Engineer: Which surface does the binder cover? The target is a pentapeptide repeat-containing protein from Sar, possibly just one domain of it.

Target sequence: MAEGTFKKVNFKEAVLSKAYAKAADFEGADFSNAVVDRVSFDGSNLKGSIFSNAVLSGTSFVGADLTDSDFTDTYMGEFNLRELCKNPTLKGTNPVTQAPTKESAGCK

Starting binder, an 80-residue minibinder: SEEFAEEVAKLAAKLVESKDEDEDIEIMEELMELAKKNGMSFAFLMNRLKHPKNKKLEKEFREAHKKLAQVIDEYGEAQQ

In silico complex, binder last:
């Protein structure tokens, strides 16, 4: 999946453990209810993506564009959450789910 | 519900005692289905096992959570 294009792809309920998804385009992709464990999305476009109810433990978003994403009710480790909340693009509102991005992740 | 907690506890006990990867995956799938039948996401169930509210089953649920996190890695590898 590295450096690929997956705009608006339906990954609902998919299992993507330990996958390499660096520098790829996932704009508007839907990972709701997915198991996305120990995946690297580093440098990827995740604008408007949906991770609601996903298992995200060990997953990295370093340098990813998280504008307008939805992280409602995810399972995530404390370290990964702190790193997620430091991402400066964690802002906006998801155009599909209407979730406010930063609040959906449970950031302060 | 108490009935839901008892069903989860049974599957959790099976998971902790399991020594077979295929059995681990089957038990994980049963837990995923049990959550779905009760209107819960698997992520929600994982959070409940990590932070149990049931004091009688606190240790059992935390042990099951630890094992289940390991099984998730195994499941993902098997799907690839």

Analyst: It covers a patch of strands and neighboring loops. Binder helix 3 lies against the target's N53, T74 and Y75. Helix 4 also meets that tyrosine, then runs past the target's D37, R38, V15 and K18. All structures and binding changes here are a model's predictions, not observations. Each step makes one substitution in the reference, the best design up to that point.

Engineer: What does E77D do in helix 4?

Analyst: It scores above the starting design and becomes the reference. Glutamate lies against the target's K18 and forms a salt bridge with it. Aspartate, one carbon shorter, gives up that packing but bridges to both K18 and R38, so it probably places the charge better between them. Elsewhere, binder S41 gains a hydrogen bond to target N53, and binder Q79 meets target V15.

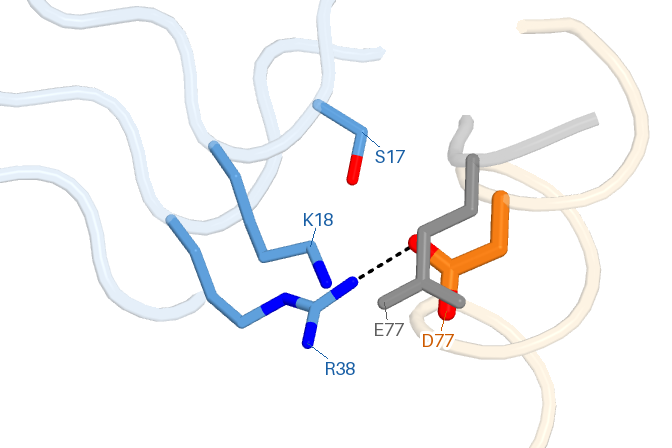
E77D near target S17, K18 and R38, with the old side chain gray, the new one orange and target residues blue. Each close-up shows one of several predicted models, with close polar atoms joined by dashes; the description keeps to bonds found in a majority of the models.

Engineer: And M46R, in helix 3?

Analyst: That scores far below the reference. Methionine rests against the target's Y75, a natural pairing of a flexible nonpolar chain with an aromatic ring. With arginine, the model cannot place the binder reliably, so there are no new contacts to read. A charge may be costly in this spot.

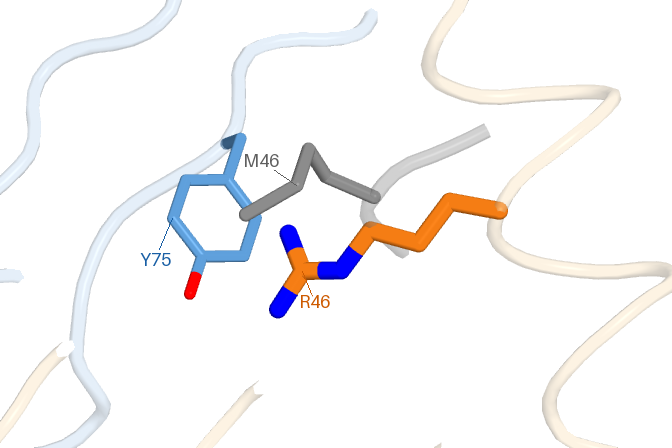
M46R laid onto the earlier design's pose, beside target Y75.

Engineer: What happens with S41L, in a loop?

Analyst: The variant lands far below the reference, with no dependable binding arrangement. Serine touches the target's N53 and hydrogen-bonds to it. Leucine is larger and has no hydroxyl, so the lost bond, crowding or both could be responsible.

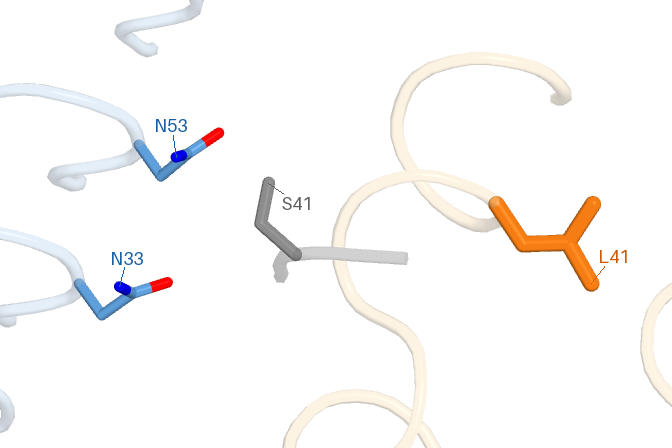
S41L laid onto the earlier design's pose, with target N33 and N53.

Engineer: How does D73M fare in helix 4?

Analyst: It scores far below the reference. The binder's aspartate lies against the target's R38, forms a salt bridge with it and adds a backbone hydrogen bond, though it also sits near the like-charged target D37. Methionine leaves the placement uncertain. Removing the repulsion apparently does not make up for removing the bridge.

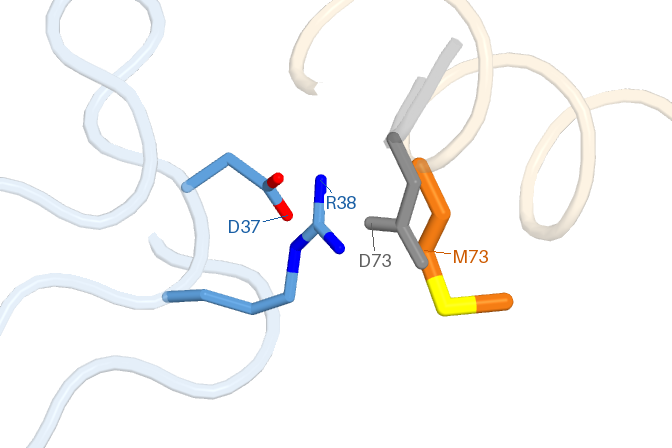
D73M with target D37 and R38.

Engineer: What about D73W?

Analyst: Tryptophan scores below the reference, though less severely than methionine. It keeps the backbone hydrogen bond and the packing with target R38, but the salt bridge goes, as does binder Q79's contact with target V15. A broad ring against arginine may partly compensate for the missing charge.

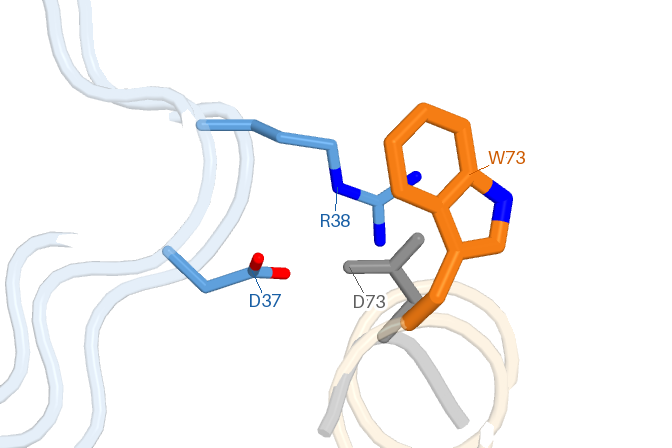
D73W beside target D37 and R38.

Engineer: Where does Q80I, at the binder's last residue, come out?

Analyst: Below the reference. Glutamine only grazes the target's S17. Isoleucine settles against target K18 instead, while binder Q79 loses touch with target V15. An exposed chain end near serine and lysine plausibly suits a polar residue better.

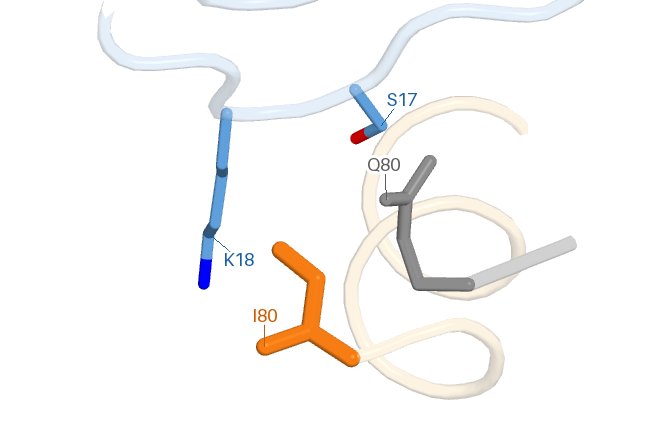
Q80I with target S17 and K18, the old binder laid onto the new pose.

Engineer: And Q80L?

Analyst: Leucine scores far below the reference, and no trustworthy complex emerges. Both nonpolar replacements remove glutamine's amide, but its faint contact with target S17 does not explain so large a drop, or why the two isomers differ.

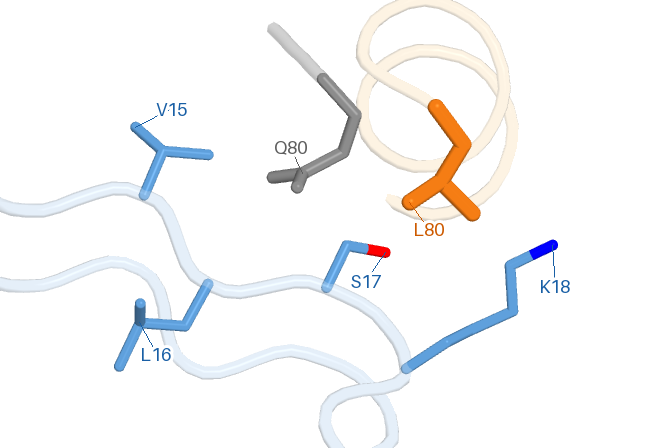
Q80L laid onto the earlier design's pose, near target V15, L16, S17 and K18.

Engineer: What does K50R do in helix 3?

Analyst: It scores above the reference and takes its place, carrying E77D along. Lysine hydrogen-bonds to the backbone of the target's M76. Arginine keeps that bond and also lies against the target's Y75, while binder A43 picks up contact with target T74. The flat guanidinium group can donate hydrogen bonds and pack with a ring at once, which may explain the gain.

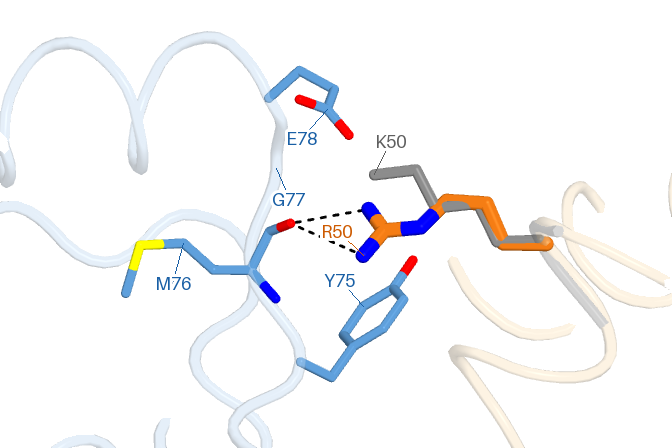
K50R with target Y75, M76, G77 and E78.

Engineer: How about H51G, in the loop just afterward?

Analyst: The design scores below the reference. Neither histidine nor glycine holds a lasting contact with the target, so contacts do not explain this. Glycine might loosen the binder's loop next to R50.

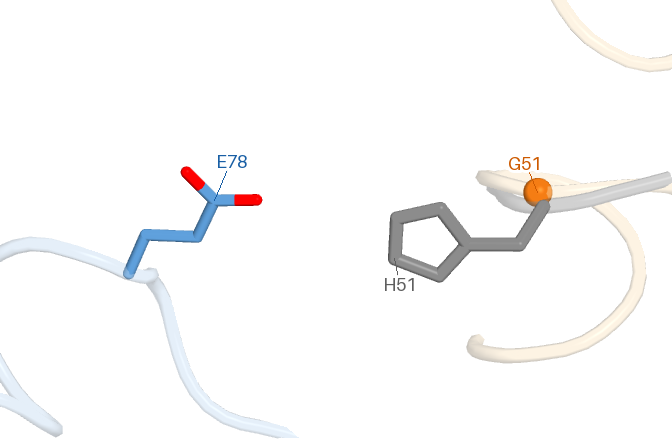
H51G with target E78.

Engineer: What comes of G76L, in helix 4?

Analyst: It falls far below the reference. Glycine just brushes the target's V15 and S17, whereas leucine presses against S17 and D37. Binder M46 gains contact with target V55, but three interactions disappear: binder S41's hydrogen bond to target N53, binder I72's contact with target D37, and binder Y75's with target V15. That suggests leucine is bulky enough to shift the binder.

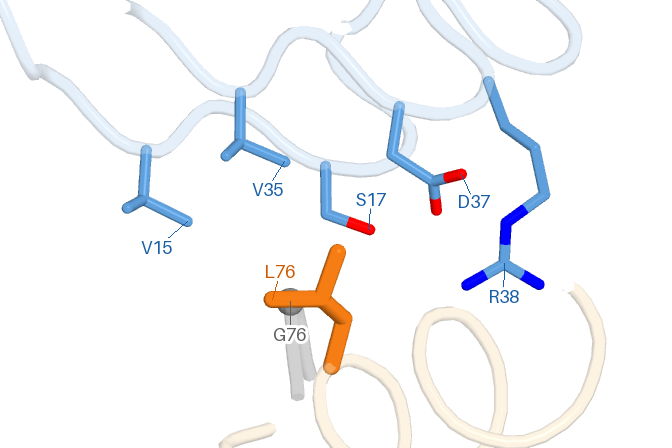
G76L among target V15, S17, V35, D37 and R38.

Engineer: And N47D, in helix 3?

Analyst: This one scores far below the reference, with the binder's position unresolved. Asparagine hydrogen-bonds to the backbone of the target's T74. Aspartate is nearly the same shape, but it is charged and its side chain cannot donate a hydrogen bond. If the partner is the backbone carbonyl, a donor is probably what this position needs.

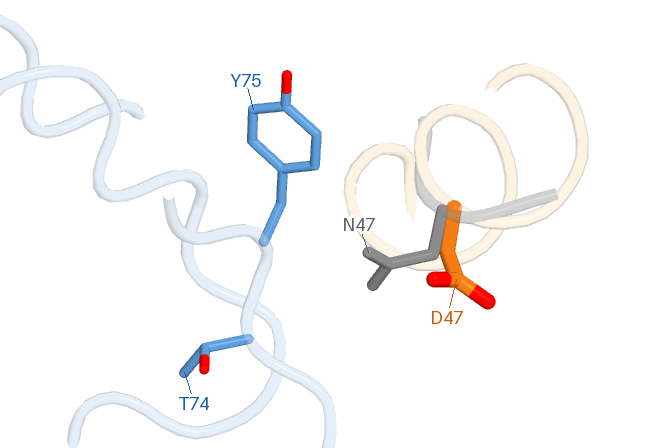
N47D laid onto the earlier design's pose, beside target T74 and Y75.

Engineer: What does A43I give, in the same helix?

Analyst: A design that scores far below the reference. Alanine's methyl group nestles against the target's N53 and T74. Isoleucine yields no reliable placement, perhaps because its branched side chain needs more room than those loops leave.

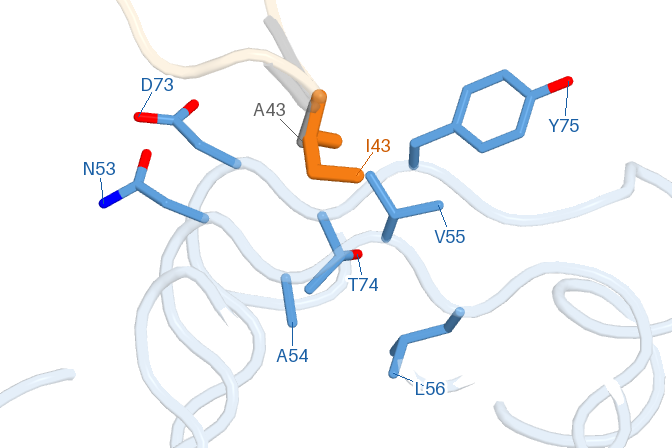
A43I laid onto the earlier design's pose, with nearby target residues including N53, T74 and Y75.

Engineer: How does D73K compare?

Analyst: It scores far below the reference, and the model settles on no convincing complex. Lysine could in principle pair with the target's D37, but it replaces a salt bridge to target R38 with a like charge. That again points to R38 as the more important partner.

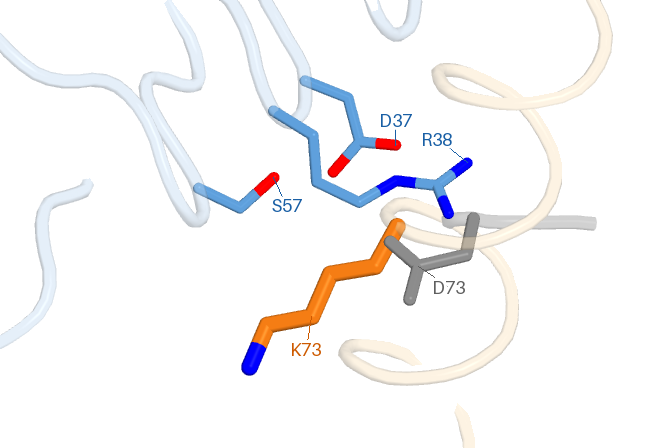
D73K laid onto the earlier design's pose, with target D37, R38 and S57.

Engineer: What about G76F?

Analyst: Phenylalanine comes in far below the reference. Where glycine skims the target's V15 and S17, the ring contacts both, plus V35 and D37, while binder Q79 loses target V15. Touching more residues does not ensure a better fit, and like leucine, the ring is probably too large here.

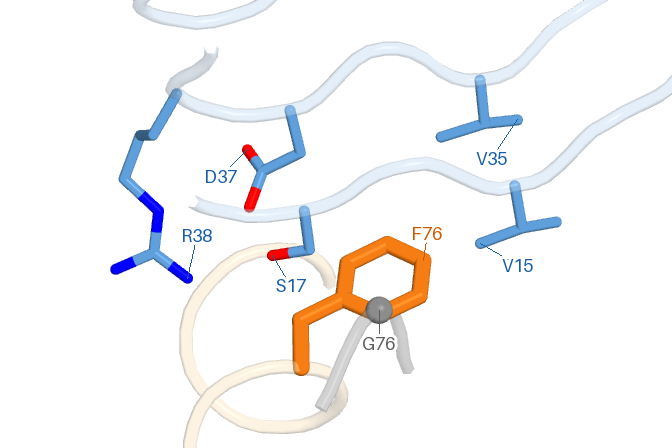
G76F among target V15, S17, V35, D37 and R38.

Engineer: And G76A?

Analyst: Alanine scores far above the reference and replaces it, keeping E77D and K50R. Instead of glycine's glancing contacts, its methyl group rests against the target's D37. Binder D77 gains a hydrogen bond to target S17, and binder Q80 now sits against that serine too. One methyl seems to fill a space that leucine and phenylalanine overfill. Alanine also favors helices more than glycine does, which may steady helix 4.

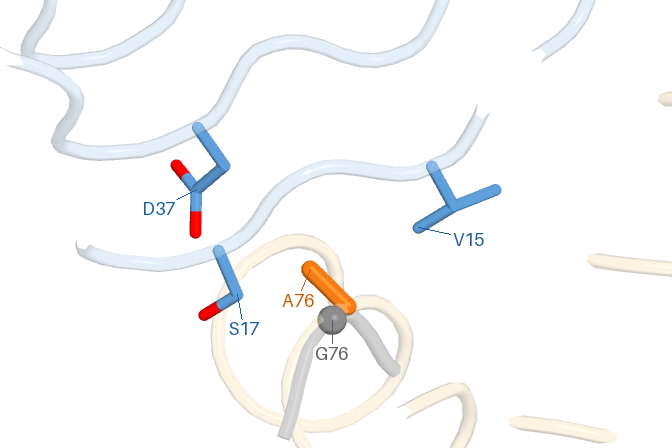
G76A with target V15, S17 and D37.

Engineer: What happens with D73L?

Analyst: It scores far below the new reference. Leucine still touches the target's R38, but without the salt bridge or backbone hydrogen bond. Binder D77 also loses its hydrogen bond to target S17, and binder Q80 loses one to the backbone of target V15. Every replacement for the binder's D73 removes the negative charge and scores lower, so that charge likely helps anchor helix 4.

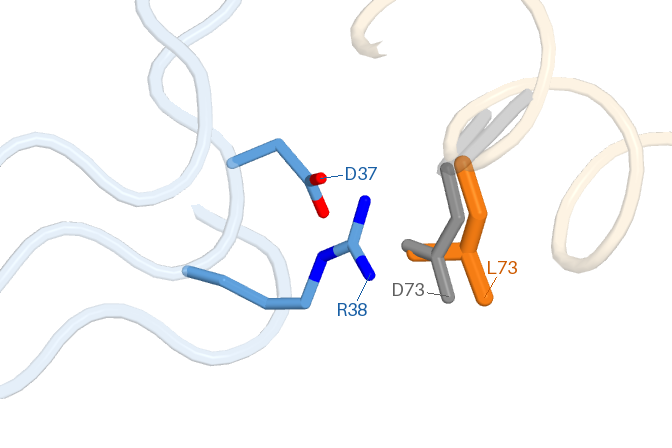
D73L beside target D37 and R38.

Engineer: And A43L?

Analyst: The variant ends up far below the reference, without a credible docked arrangement. In this reference, alanine fits against the target's N53, T74 and Y75. Leucine branches farther from the backbone than isoleucine does and still scores lower, which points to size as the shared problem.

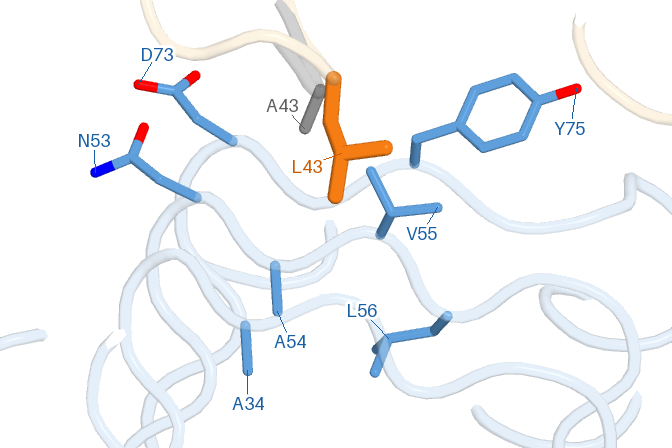
A43L laid onto the earlier design's pose, with nearby target residues including N53, V55 and Y75.

Engineer: Which design is best overall?

Analyst: The one combining E77D, K50R and G76A. It scores far above the starting design, and its interface is predicted with confidence.

Final sequence: SEEFAEEVAKLAAKLVESKDEDEDIEIMEELMELAKKNGMSFAFLMNRLRHPKNKKLEKEFREAHKKLAQVIDEYADAQQ

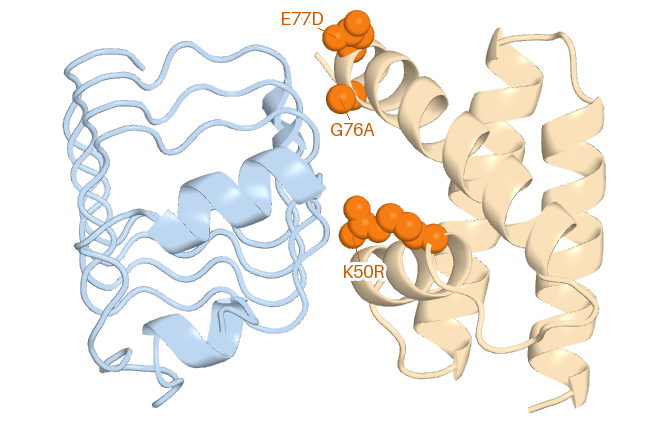
The whole final complex, with the target pale blue, the binder pale orange and the side chains that differ from the start as orange spheres.

Engineer: So what does this target want from a binder?

Analyst: The predictions favor two anchoring regions. Around the target's Y75, they favor methionine at binder 46 for nonpolar packing, asparagine at 47 to bond with the backbone of target T74, and arginine at 50 to reach both the ring and the backbone of target M76. Beside target N53, they favor small residues: serine at binder 41 and alanine at 43.

Along helix 4, they favor aspartates at binder 73 and 77, facing the target's R38 and K18, with alanine at 76 against target D37. Glutamine is preferred at binder 80, by target V15 and S17. The binder's H65 also contacts target Y75, its I72 contacts target D37, and its Y75 and Q79 contact target V15, but no step tests those positions.

The predictions argue against bulky side chains at binder 41, 43 and 76, arginine at 46, aspartate at 47, glycine at 51, branched nonpolar residues at 80, and giving up the negative charge at 73. All three gains come from modest changes that keep a residue's character while adjusting its reach.